Engineer: The target is a PerC family transcriptional regulator from Enterobacteriaceae: MTSERINQIDQVAVVVRHIPGCVLQDVCEALDITSSSAGNFLRKLTNSGTVIREHNGTQYTYTAVPGADIPDVVLPFMLDKPDPARIESAERIARELESRGLWRRAATVYTDILGLACNAHEVLRISQRRDACLRTARRW

The starting minibinder is: SSPRERREITVRVLVQLSRAELAKIDRTPTRDEIRAALGRAARKMLVTDESILAAVFAHLKVIVEAKRQLRELDEADAAQ

Predicted structure:
Amino acid sequence: MTSERINQIDQVAVVVRHIPGCVLQDVCEALDITSSSAGNFLRKLTNSGTVIREHNGTQYTYTAVPGADIPDVVLPFMLDKPDPARIESAERIARELESRGLWRRAATVYTDILGLACNAHEVLRISQRRDACLRTARRW
Amino acid sequence: SSPRERREITVRVLVQLSRAELAKIDRTPTRDEIRAALGRAARKMLVTDESILAAVFAHLKVIVEAKRQLRELDEADAAQ
Repeated sequence: MTSERINQIDQVAVVVRHIPGCVLQDVCEALDITSSSAGNFLRKLTNSGTVIREHNGTQYTYTAVPGADIPDVVLPFMLDKPDPARIESAERIARELESRGLWRRAATVYTDILGLACNAHEVLRISQRRDACLRTARRW
Repeated sequence: SSPRERREITVRVLVQLSRAELAKIDRTPTRDEIRAALGRAARKMLVTDESILAAVFAHLKVIVEAKRQLRELDEADAAQ
């Protein structure tokens, strides 16, 4: 692990604040931890007054107490994962614009795709196509 | 999720958070402004790994330069 972490109980509290009324399984999936661990942390958070536990007729639900002392951090589960279909759709649009000679518009779309890129390989690939579009646009 | 996937998600998140702050600047951000925005995002994400931060900084520079080049072309068109 190459990033600094907050402890697991605080991570669970962040999940509950982000997903009001969440169930045990939501915490497990968000943090990739066992139901035993999540259940233990949720019990501790409930006992400390950080989280309110309720029951929806089927299972317990959890909601953060307003104003509870929960770290103001962003965890990976809170973010949209890369959506390959979304990137592929945007790239398809850029290629259509290229085929029509609309080089600046294609470069604009490739620039938007750069904001969706997740790794150096994608950044390089998209940058190369974008740079080619800009070079062609400058000749016109 | 795998360590590679977690790294990629971390990079994407840092880029997104930094871009949100840089978007408030109504001009091309300087290198110092990019570094400051990344620093704030990294603190919020609790990221200290220098290889991750360097990758994000390089990524942000590519995006900022791309937007500068598009702005330059738009200005050239308006001048005609």

Analyst: All structures and binding effects here are computed, and would take experiments to confirm.

Engineer: What does Leu46Ser do in the binder's loop?

Analyst: It is computed to be unfavorable. Leucine rests against target Glu4 and Val73, whereas the serine design cannot be placed reliably. A small polar side chain probably gives up useful packing.

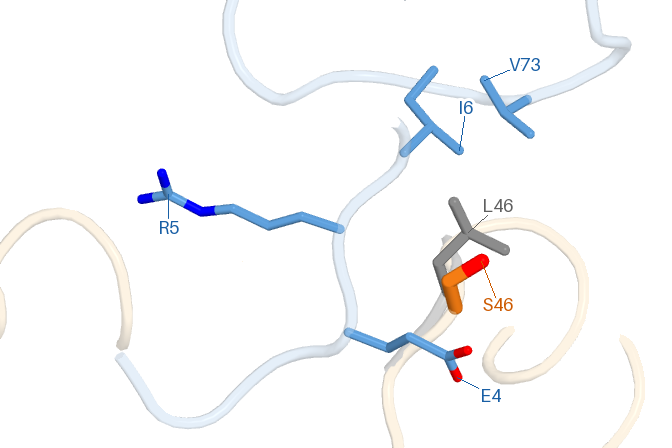
Leu46Ser, laid onto the earlier pose near target Glu4 and Val73, with the old side chain gray, the new orange and target residues blue. Dashes in these pictures mark polar contacts in a single prediction; some don't hold up in repeat predictions, and the text doesn't count them.

Engineer: And Thr10Ile, in helix 1?

Analyst: The computed effect is neutral. Threonine has no stable partner, and isoleucine reaches target Met1 without evident benefit. The starting design remains the incumbent.

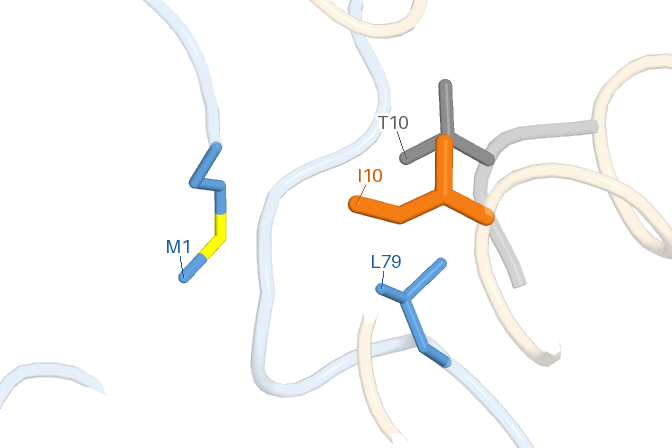
Thr10Ile beside target Met1 and Leu79.

Engineer: What about Ser1Arg at the N-terminus with Arg12Lys in helix 1?

Analyst: Together they are computed to be neutral. Arg1 grazes target Lys81, where serine had no lasting contact. Lys12 keeps arginine's contact with target Cys118 and hydrogen bond to the Asp80 backbone, adding one to the Lys81 backbone.

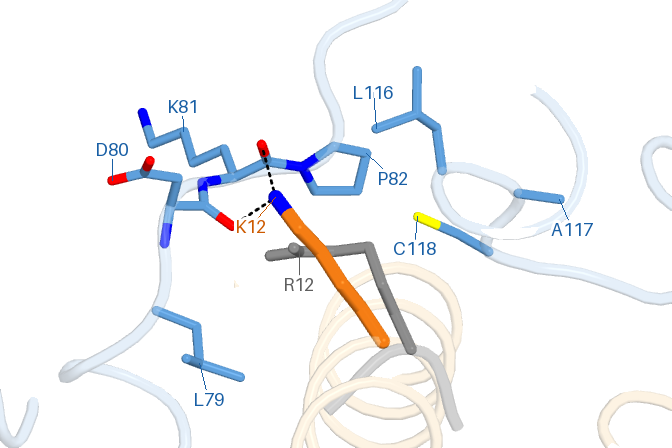
Arg12Lys with target Asp80, Lys81 and Cys118.

Engineer: How does Gln69Leu fare in helix 3?

Analyst: This mutation is computed to be unfavorable. Glutamine hydrogen-bonds to target Arg130 and lies against Leu134. Leucine's side chain cannot make that bond, which may be why no dependable binding arrangement emerges.

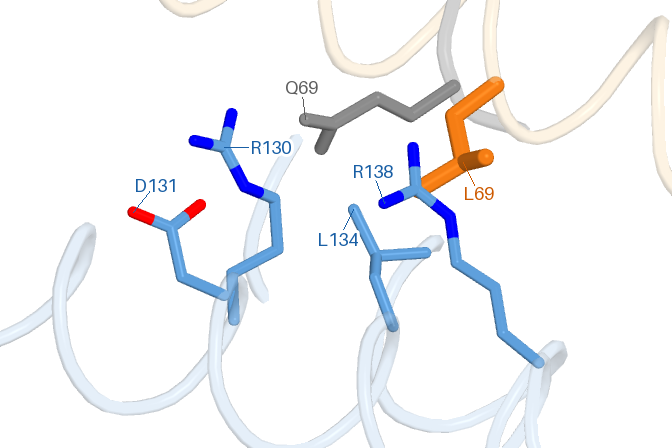
Gln69Leu near target Arg130 and Leu134.

Engineer: And Arg12Lys alone?

Analyst: It is computed to make little difference. Lysine bonds to the backbone of target Asp80 and Lys81, while contact with target Cys118 passes to binder Val11 and some packing elsewhere lapses. The two positive side chains seem interchangeable.

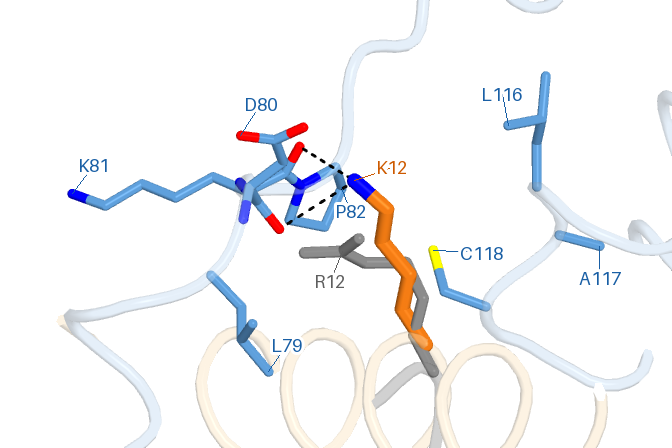
Arg12Lys among target Asp80, Lys81 and Cys118.

Engineer: What happens with Glu8Asp in helix 1?

Analyst: The computed outcome is essentially unchanged. Glutamate meets target Cys118 and hydrogen-bonds to Asn119; the shorter aspartate only brushes both. Binder Arg19 gains contact with target Gly115, perhaps offsetting losses here and elsewhere.

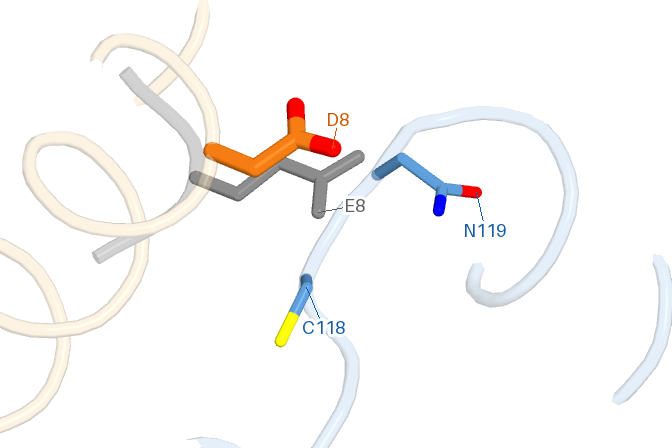
Glu8Asp beside target Cys118 and Asn119.

Engineer: Back in the loop, what about Leu46Phe?

Analyst: That is computed to be neutral. Phenylalanine loses target Glu4 but keeps Val73, suggesting that another bulky hydrophobic residue can stand in for leucine.

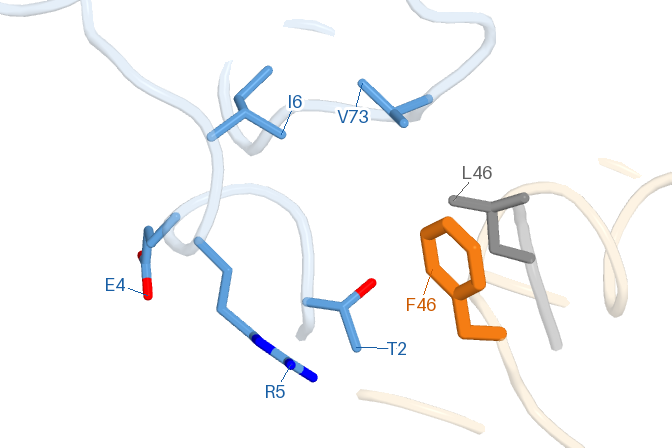
Leu46Phe with target Glu4 and Val73.

Engineer: And Gln69Phe?

Analyst: Phenylalanine here is computed to be unfavorable. As with leucine, the complex cannot be modelled with confidence. Both remove the polar group that bonds to target Arg130, so hydrophobic bulk appears a poor substitute.

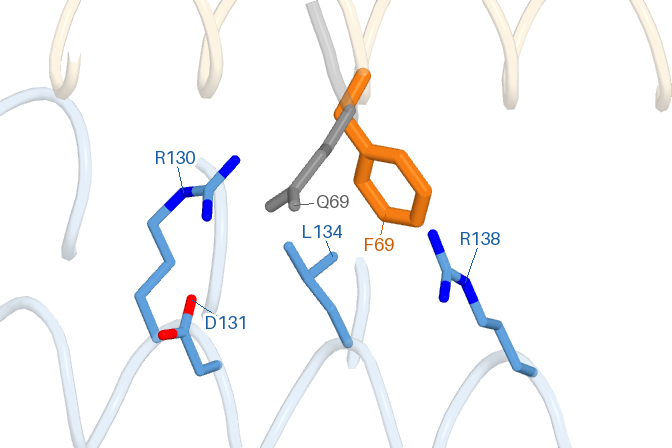
Gln69Phe near target Arg130 and Leu134.

Engineer: What does Arg12Tyr do?

Analyst: It is computed to be strongly favorable, and this design becomes the incumbent. Arginine's bond to the target Asp80 backbone gives way to packing against Lys81, Pro82 and Leu116. The ring plausibly suits their nonpolar surfaces better than flexible, charged arginine or lysine. Binder Leu46 also gains target Arg5.

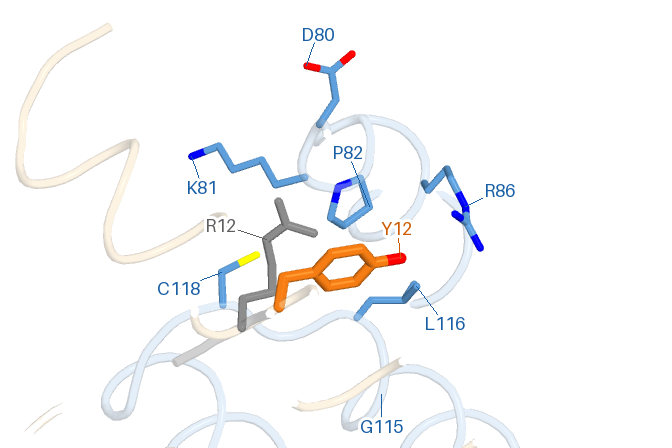
Arg12Tyr among target Lys81, Pro82 and Leu116.

Engineer: How about Thr10Ile with Leu46Tyr?

Analyst: The pair is computed to be favorable, and both carry forward. Ile10 skims target Met1. Tyr46 lies against target Arg5, where leucine touched Arg5 and Ile6, and binder Lys44 loses its backbone bond to target Val74. These contacts don't explain the gain, and neither mutation appears alone on this background.

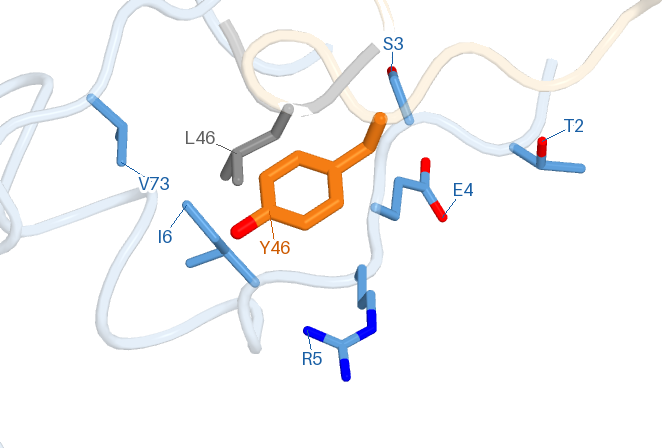
Leu46Tyr beside target Arg5, Ile6 and Val73.

Engineer: And Glu8Leu with the loop mutation Thr48Asn?

Analyst: Their computed effect is unfavorable. Leucine keeps target Cys118 but forfeits the incumbent's salt bridge to Lys81 and hydrogen bond to Asn119. Binder position 48 has no steady partner either way. The lost polar contacts may matter, though the mutations cannot be separated.

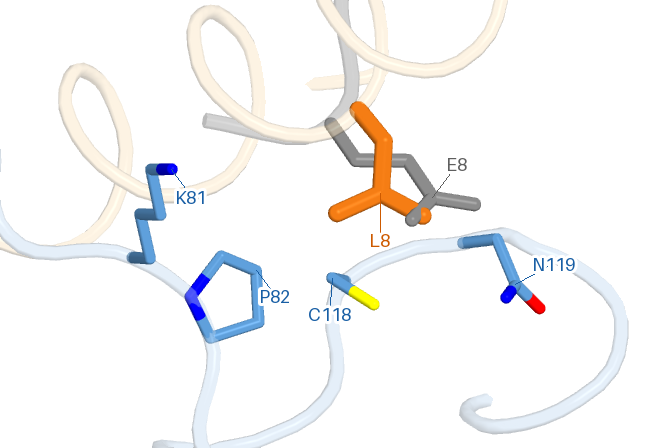
Glu8Leu with target Lys81, Cys118 and Asn119.

Engineer: What about Ala66Tyr in helix 3?

Analyst: It is computed to be strongly unfavorable. Alanine touches only target Arg130; tyrosine adds Leu114, Ser127 and a hydrogen bond to Asp131. However, binder Val62 loses target Leu114 and Val123, and binder Glu8 loses its salt bridge. The ring may wedge the helix away.

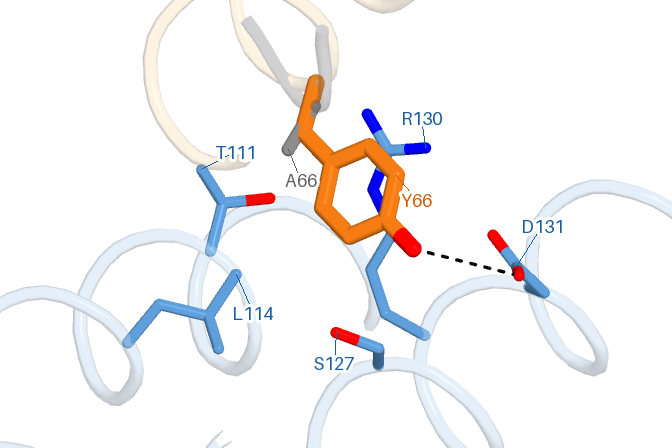
Ala66Tyr among target Leu114, Ser127, Arg130 and Asp131.

Engineer: How do Gln16His in helix 1 and Gln69Asp fare together?

Analyst: This design is computed to be markedly unfavorable. Histidine drops glutamine's hydrogen bond to the target Gly115 backbone. Aspartate forms a salt bridge with target Arg130 but leaves Leu134, and binder Glu8's salt bridge disappears. Either mutation could be responsible.

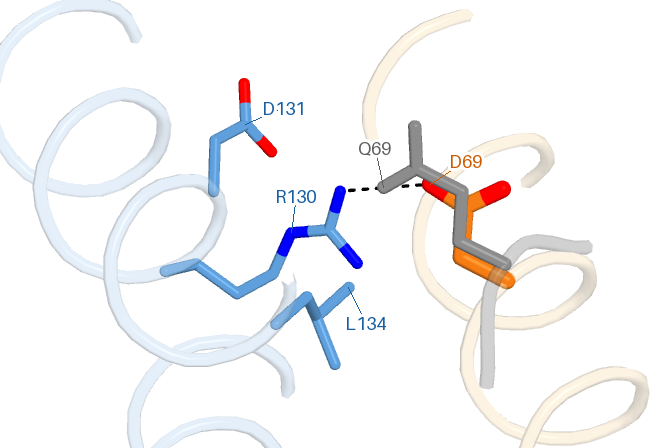
Gln69Asp near target Arg130 and Leu134.

Engineer: And Ala66Met with Leu73Val, both in helix 3?

Analyst: The computed result is strongly unfavorable. Methionine extends beyond target Arg130 to Leu114 and Ser127, while binder Val62 loses target Leu114 and binder Glu8 its salt bridge. Val73 of the binder settles against target Arg104, which leucine only grazed. Crowding at position 66 is plausible but not isolated.

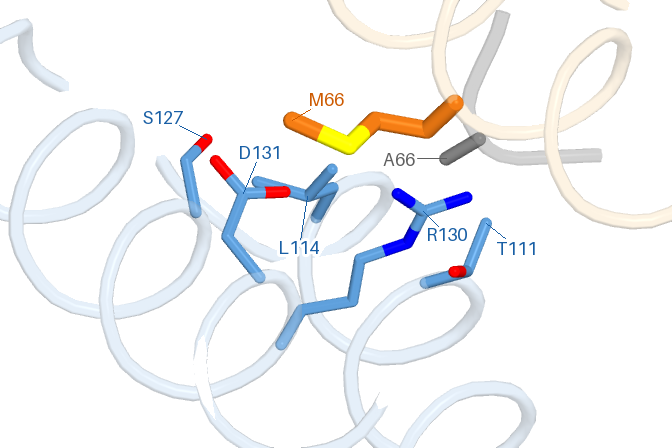
Ala66Met with target Leu114, Ser127 and Arg130.

Engineer: What does Ala66Phe do?

Analyst: It is computed to be unfavorable. The ring adds target Thr111, Leu114, Ser127 and Asp131, yet binder Val62 again parts from target Leu114 and Val123. Each larger residue here seems to gain contacts at its neighbor's expense.

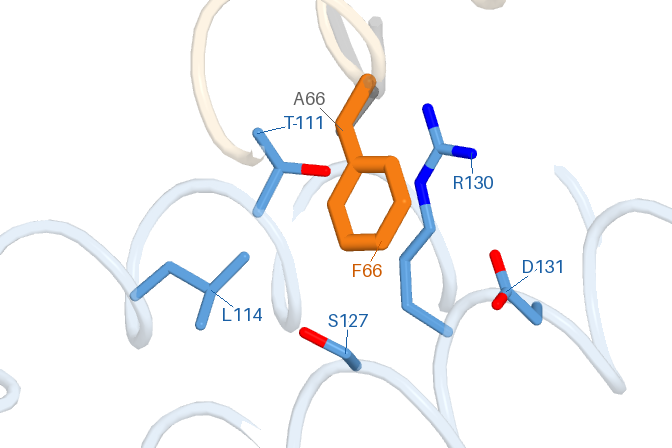
Ala66Phe among target Thr111, Leu114 and Arg130.

Engineer: How about Leu70Ile, further along helix 3?

Analyst: The swap is computed to be unfavorable. Leucine sits against target Ala107, Thr108 and Thr111; isoleucine only skims these, Arg130 and Leu134. Branching nearer the backbone probably fits this surface less well.

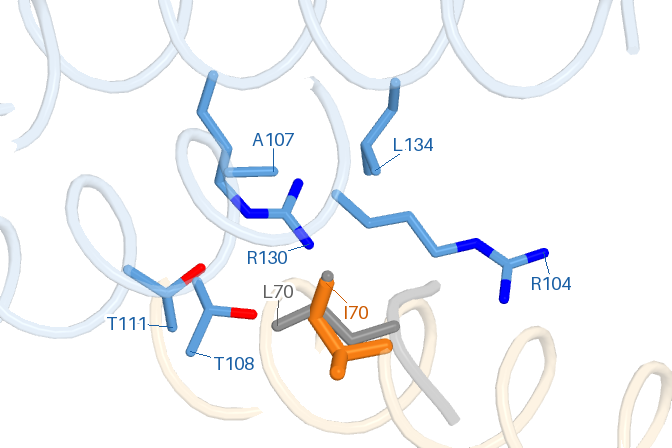
Leu70Ile beside target Ala107, Thr108 and Thr111.

Engineer: And Val13Asn in helix 1?

Analyst: Asparagine is computed to be favorable and joins the incumbent. It preserves valine's packing against target Leu79 and adds a hydrogen bond to the Asp80 backbone, which valine's side chain cannot form. That bond may drive the gain, although other contacts shift: binder Lys44 reaches target Asp72, and binder Glu8 loses its salt bridge.

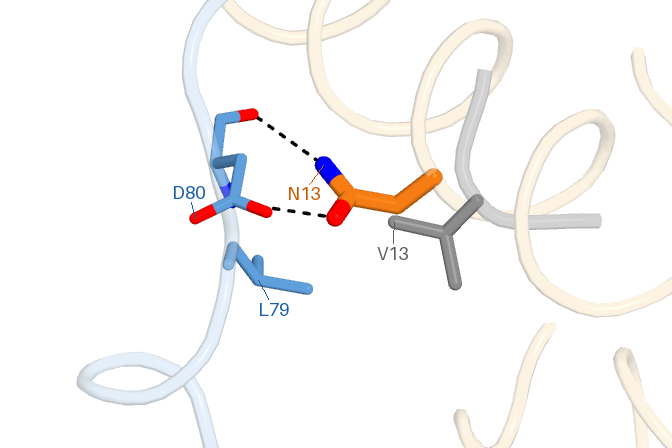
Val13Asn with target Leu79 and Asp80.

Engineer: Which design ranks best overall?

Analyst: The one carrying Thr10Ile, Arg12Tyr, Val13Asn and Leu46Tyr. It is computed to be far more favorable than the start, with a confidently predicted interface: SSPRERREIIVYNLVQLSRAELAKIDRTPTRDEIRAALGRAARKMYVTDESILAAVFAHLKVIVEAKRQLRELDEADAAQ

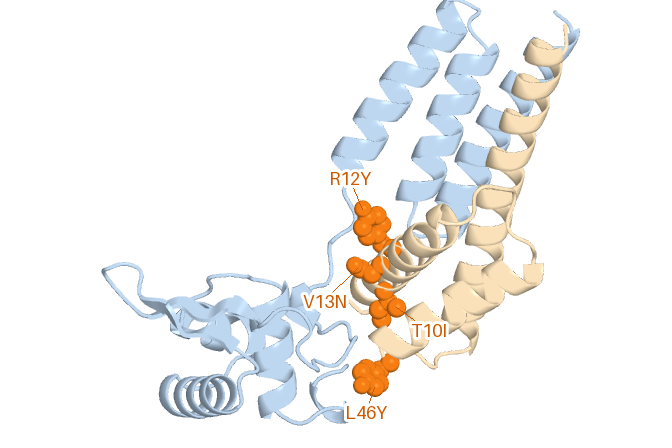
The final complex, with the target pale blue, the binder pale orange and side chains that differ from the start as orange spheres.

Engineer: What does this target want from a binder?

Analyst: In helix 1, the predictions favor tyrosine at 12 against target Lys81, Pro82 and Leu116, and asparagine at 13 bonding to the target backbone. Binder Glu8 and Gln16 supply further hydrogen bonds, though aspartate is tolerated at 8. Loop position 46 suits leucine or an aromatic residue near target Arg5 and Val73, while binder Lys44 and Met45 meet target Val74.

In helix 3, they favor small alanine at 66, glutamine at 69 for target Arg130, and leucine at 70 against target Thr108 and Thr111. Binder His59, Val62 and Ile63 gather around target Leu114, and binder Asp74 and Asp77 pair with target Arg104, though no design varies them.

The predictions argue against serine at 46, bulk at 66, hydrophobic replacements at 69 and isoleucine at 70. They favor side chains that fit without disturbing neighboring packing over those that simply touch more of the target.